Our target is the PhnA protein from Sulfurimonas.

Target sequence: MARSEVCELCGSSEDVSLLELPVSDSSEDQSVYVCATCKNQIENDELDETHFNCLNDAMWSEVPAVKVMSYILWNKLGRTDMTDMMYLEEEEQKLADAAINAYANKVVFRDANGVELKAGDSIVILKDLDVKGAGFTAKRGTTVTRIALPNDIDDHVEGRVNGTKIYLKTEFIKKA

Starting antibody Fv, with VH and VL each numbered sequentially: VH: EVQLQESGAELMKPGASVKISCKATGYEFTDAVDEWIKQRPGHSLEWIGEIIPDDYLVYYNEKVKGKVTFTADASSNTAYMQLSSLTSEDSAVYYCARLGDVKDYWGQGTTLTVSS VL: DIELTQSPATLSVTPGDSVSLSCRASQSRKKRDHWYQQKSHESPRLLIKYGRRQMSGIPSRFSGSGSGTDFTLSINSVETEDFGVYFCQQEDGGLRTFGGGTKLDIK

Every structure and binding effect we discuss comes from a computer model, with nothing measured.

## Candidate 1: VH D55Q

We begin in CDR-H2, where VH D55 rests against target I166 and Y167 and hydrogen-bonds to the Y167 backbone.

Glutamine leaves predicted binding essentially unchanged, so the starting design remains the running best. It keeps those contacts and adds a backbone hydrogen bond with target G133, but VH D31 loses touch with target P150 and N151. Gain and loss may cancel.

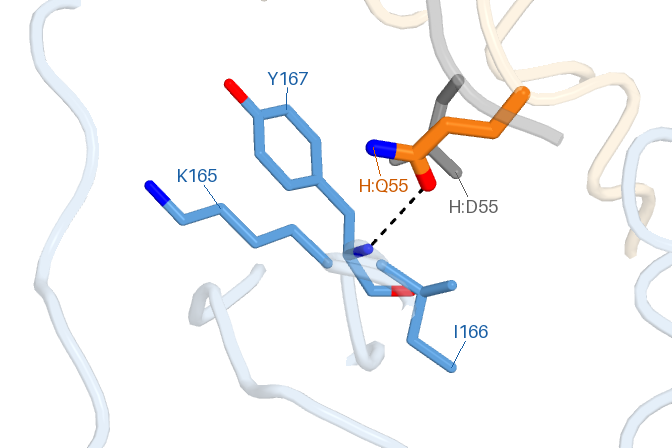
VH D55Q near target I166 and Y167, with the old side chain gray, the new one orange and target residues blue. The close-ups each come from a single predicted structure, whose polar contacts are dashed; the text goes by what most predictions agree on, which may be fewer bonds.

## Candidate 2: VL R96K

In CDR-L3, VL R96 forms a salt bridge with target D155 while sitting near another positive charge, target K169.

Lysine is predicted to stabilize the complex, and this becomes the running best. Yet it only grazes D155, while VH I52 picks up contact with target H156. Perhaps a smaller side chain fits this mixed-charge spot more easily, though the contacts offer no clear explanation.

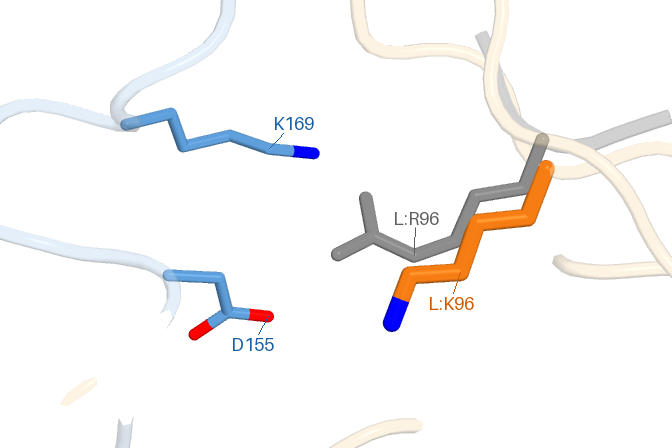
VL R96K beside target D155 and K169.

## Candidate 3: VH Y59E + VL Y50H + VL E91Q

VH Y59 lies against target K169 and F172 and hydrogen-bonds to the backbone of Y167 and K169. In CDR-L2, VL Y50 both leans on and hydrogen-bonds to target D154. VL E91 sits near the like charges of target D155 and E171.

This candidate is a poorer predicted binder, and we set it aside. VH E59 finds a salt bridge with target K127 but loses the backbone bonds, VL H50 keeps only its hydrogen bond, and VL Q91 touches E171. Losing the tyrosines' contacts may outweigh any relief of repulsion, but we cannot separate the substitutions.

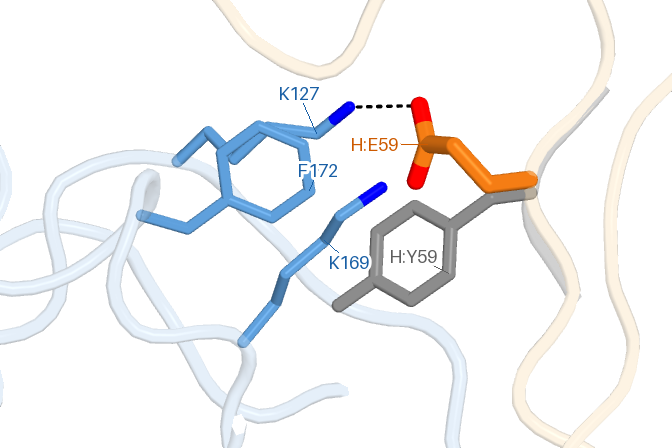
VH Y59E with target K127, K169 and F172, the old binder overlaid on the new pose.

## Candidate 4: VH D55Q

This substitution returns, now alongside VL K96. Here VH D55 touches target Y167 and bonds to its backbone.

This time it is predicted to destabilize the complex and is dropped. Glutamine makes the same contacts as before, but VH D31, V33 and I52 slip from target P150, I153 and H156, respectively. Its effect seems to depend on how the neighbors settle.

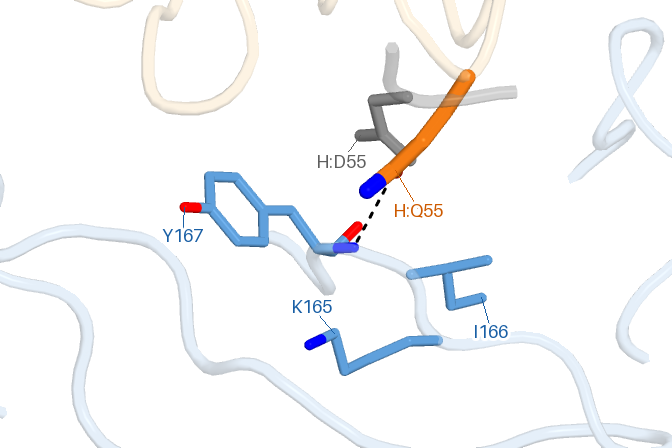
VH D55Q beside target K165, I166 and Y167.

## Candidate 5: VH D55Q + VL R32K + VL R53Q

Besides VH D55 at target Y167, two arginines change. In CDR-L1, VL R32 hydrogen-bonds to target T170 and the backbone of R110 and D111, and pairs with E171. In CDR-L2, VL R53 lies against target N105 and V107 and pairs with D154.

We get a much poorer predicted binder, so the running best stands. VH Q55 again reaches target G133. VL K32 keeps the salt bridge but loses the R110 and T170 bonds, and VL Q53 gives up D154. Arginine's broad, charged tip probably suits these acidic sites, though no single substitution can be blamed.

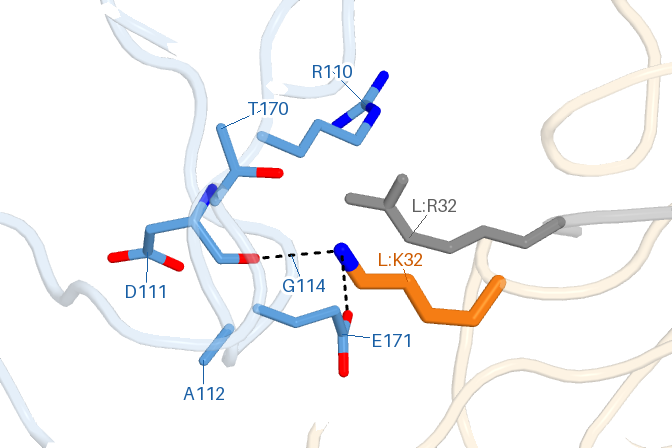
VL R32K among target R110, D111, T170 and E171.

## Candidate 6: VH I52M + VH Y56N + VL R53E

In CDR-H2, VH I52 sits against target H156 and Y167, while VH Y56 covers target V131, G133, A134 and T164. VL R53 has its salt bridge with target D154.

Together, the substitutions are predicted to destabilize the complex severely, and none is kept. No reliable pose emerges, so we have no new contacts to read. Putting an acid beside D154 and removing an aromatic ring are both plausible costs.

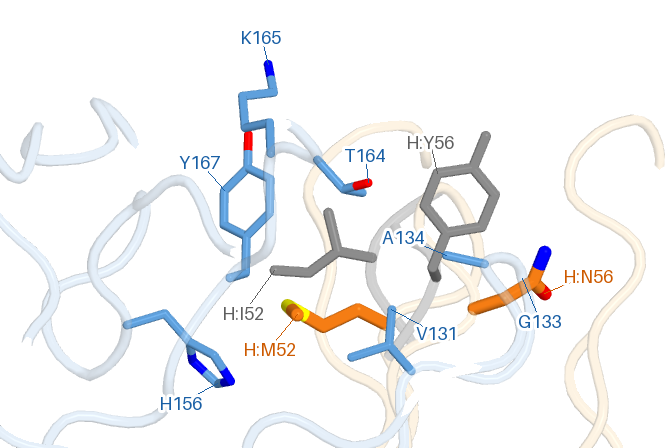
VH I52M + Y56N near target V131, G133, H156 and Y167.

## Candidate 7: VH V33E

VH V33, in CDR-H1, nestles against target I153 and H156.

Glutamate makes a far poorer predicted binder and is discarded. The model cannot place the antibody with confidence. A likely cause is that a charge replaces a small nonpolar contact, close to the acidic target D155.

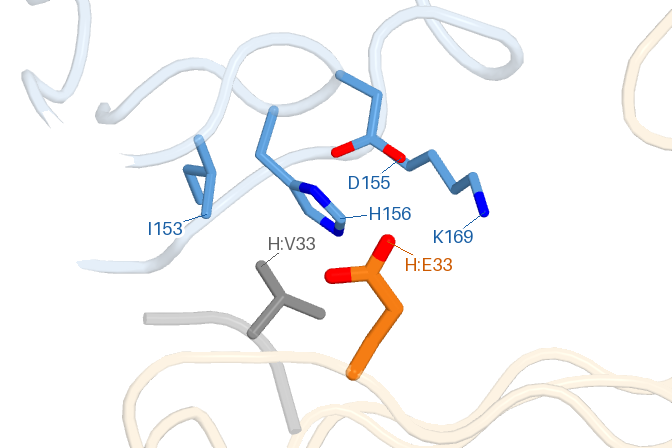
VH V33E with target I153, D155, H156 and K169.

## Candidate 8: VH D101F

In CDR-H3, VH D101 fits against target V107, D152, I153 and D154. It shares a backbone hydrogen bond with D152 despite their like charges.

The model predicts that phenylalanine sharply destabilizes the complex, so aspartate stays. The backbone bond survives, but the ring lies toward target N105 and K106 and leaves I153. VH D31, E50 and D55 also lose contacts, suggesting that the bulk shifts the wider interface.

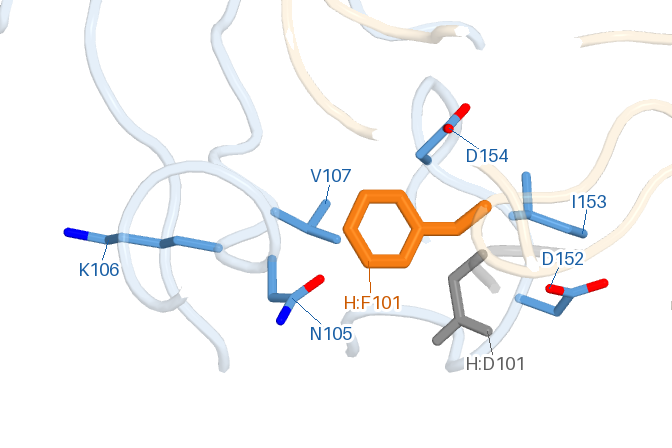
VH D101F among target N105, K106, V107 and D152 to D154.

## Candidate 9: VH I52N

Now VH I52 changes alone, at its contact with target H156 and Y167.

The result is a much poorer predicted binder, and we keep isoleucine. The pose is too uncertain to interpret, but a polar amide probably cannot replace branched hydrocarbon against these rings.

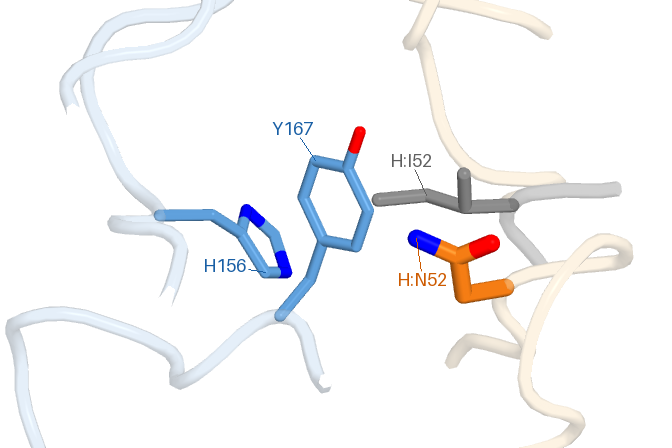
VH I52N beside target H156 and Y167.

## Candidate 10: VH D31V + VH L57Q + VH V102R

These span all three VH loops. VH D31 touches target P150 and hydrogen-bonds to Y167, VH L57 rests on target L129, and VH V102 just brushes target V107.

The combination is predicted to stabilize the complex and becomes the running best. VH V31 lies against target P150, I153 and Y167, a largely nonpolar patch that plausibly suits valine. VH Q57 meets target V131 and bonds to the Y167 backbone, while VH R102 contacts V107 and bonds to the N105 backbone. Any of these could contribute.

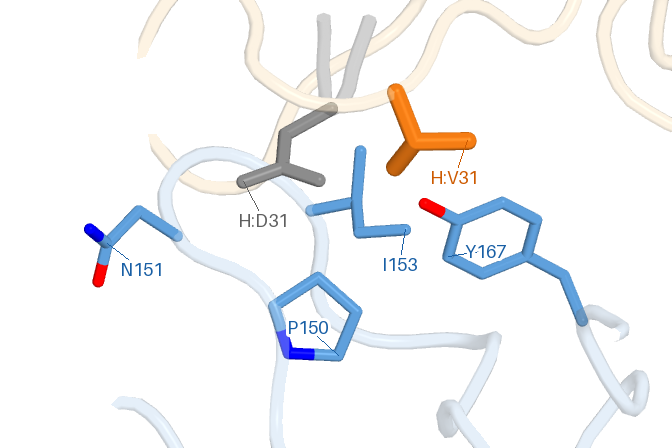
VH D31V against target P150, N151, I153 and Y167.

## Candidate 11: VL G94I

VL G94, in CDR-L3, hydrogen-bonds to target E171 through its backbone.

With isoleucine we have a poorer predicted binder, so glycine stays. The new side chain reaches target F172, but the hydrogen bond disappears. That bond may depend on glycine's small size and flexibility.

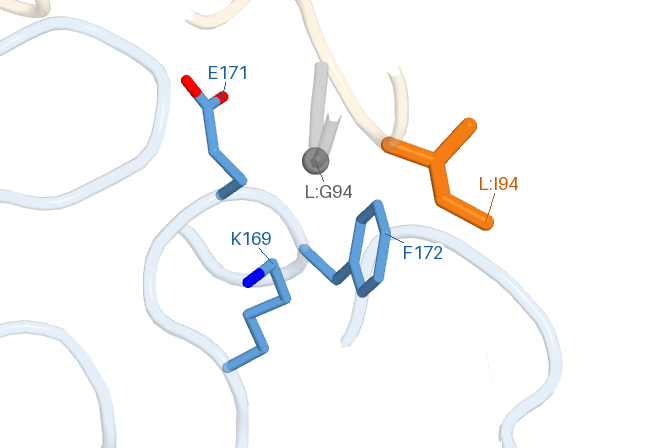
VL G94I near target K169, E171 and F172.

## Candidate 12: VH R102I

We revisit VH R102, which touches target V107 and bonds to the N105 backbone.

Predicted binding is about the same, and the running best keeps arginine. Isoleucine loses the bond and scarcely reaches V107. Those contacts therefore seem dispensable, hinting that candidate 10 owes more to its other substitutions.

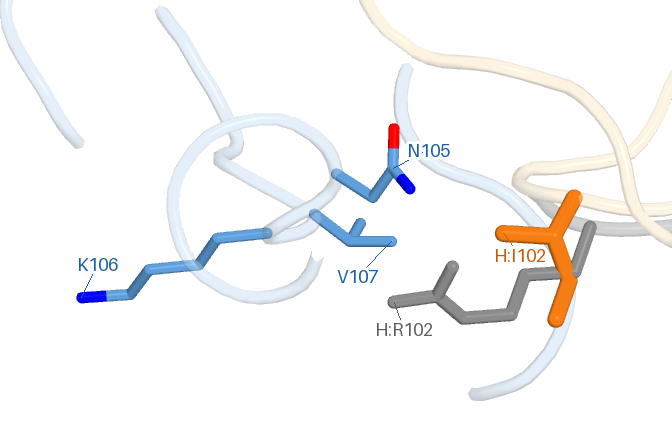
VH R102I beside target N105, K106 and V107.

## Candidate 13: VH G100N + VH D101G + VL R32I

VH G100 only skims target D152 and D154, while VH D101 sits against that stretch and V107. VL R32 bonds to the backbone of target R110 and D111 and pairs with E171.

This set is predicted to destabilize the complex and is not retained. VH N100 gains hydrogen bonds with target D154 and D155, but VH G101 hardly meets the target and VL I32 has no lasting contact. The losses probably outweigh the gain, although their shares are unknown.

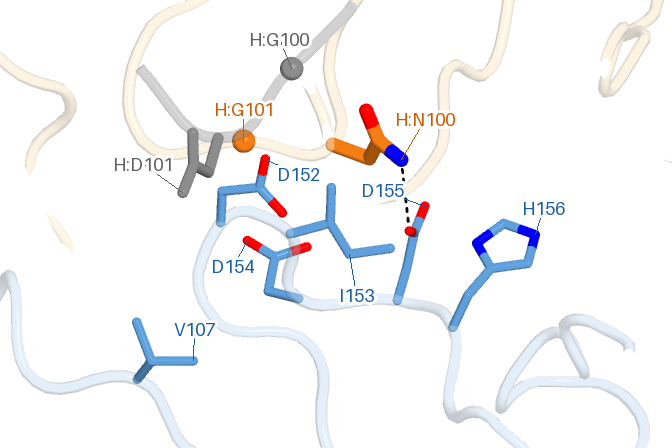
VH G100N + D101G along target V107 and D152 to H156.

## Candidate 14: VL K30R

VL K30, in CDR-L1, leans on target N113.

Arginine makes no appreciable difference to predicted binding, so lysine remains. It keeps the charge and only glances off N113, suggesting that this contact matters little.

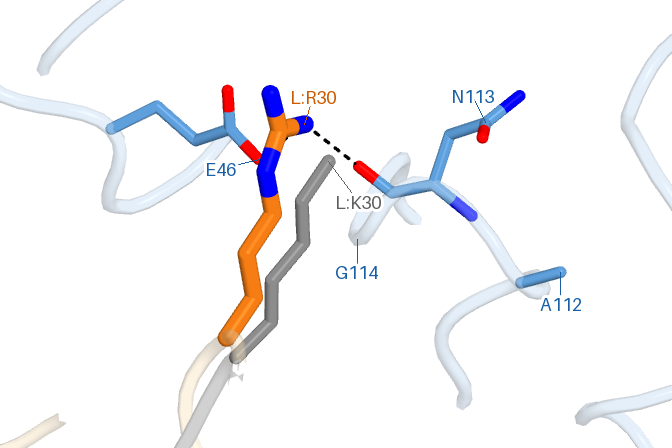
VL K30R near target A112, N113 and G114.

## What this target wants

The best design overall carries VH D31V + L57Q + V102R and VL R96K. It is a far better predicted binder than the start, with a confidently modelled interface.

Final sequence: VH: EVQLQESGAELMKPGASVKISCKATGYEFTVAVDEWIKQRPGHSLEWIGEIIPDDYQVYYNEKVKGKVTFTADASSNTAYMQLSSLTSEDSAVYYCARLGDRKDYWGQGTTLTVSS VL: DIELTQSPATLSVTPGDSVSLSCRASQSRKKRDHWYQQKSHESPRLLIKYGRRQMSGIPSRFSGSGSGTDFTLSINSVETEDFGVYFCQQEDGGLKTFGGGTKLDIK

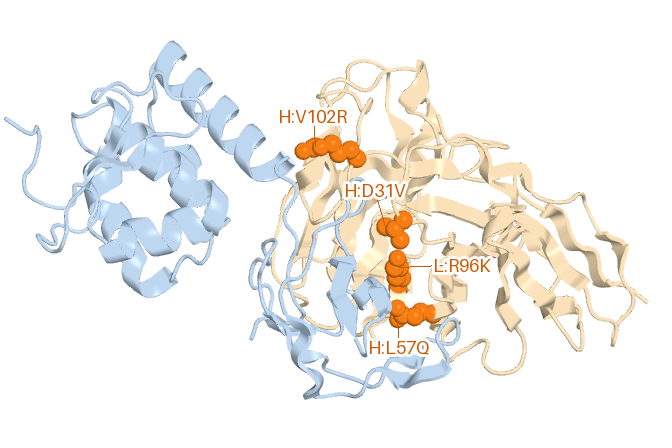
The final complex, with the target pale blue, the binder pale orange and side chains that differ from the start as orange spheres.

The predictions favor compact nonpolar side chains facing target P150, I153, H156 and Y167: valine at VH 33, isoleucine at VH 52 and, less certainly, valine at VH 31. They also favor aspartate at VH 101 and glycine at VL 94, both making backbone hydrogen bonds, and lysine over arginine at VL 96.

Evidence from combined substitutions supports arginines at VL 32 and 53, facing target E171 and D154, along with tyrosines at VH 56, VH 59 and VL 50, and glutamine at VH 57. VH 102 and VL 30 tolerate the alternatives tried.

What the predictions warn against is charge at VH 33, polarity at VH 52, bulk at VH 101 or VL 94, and glutamine at VH 55, which brings no predicted benefit despite its extra hydrogen bond.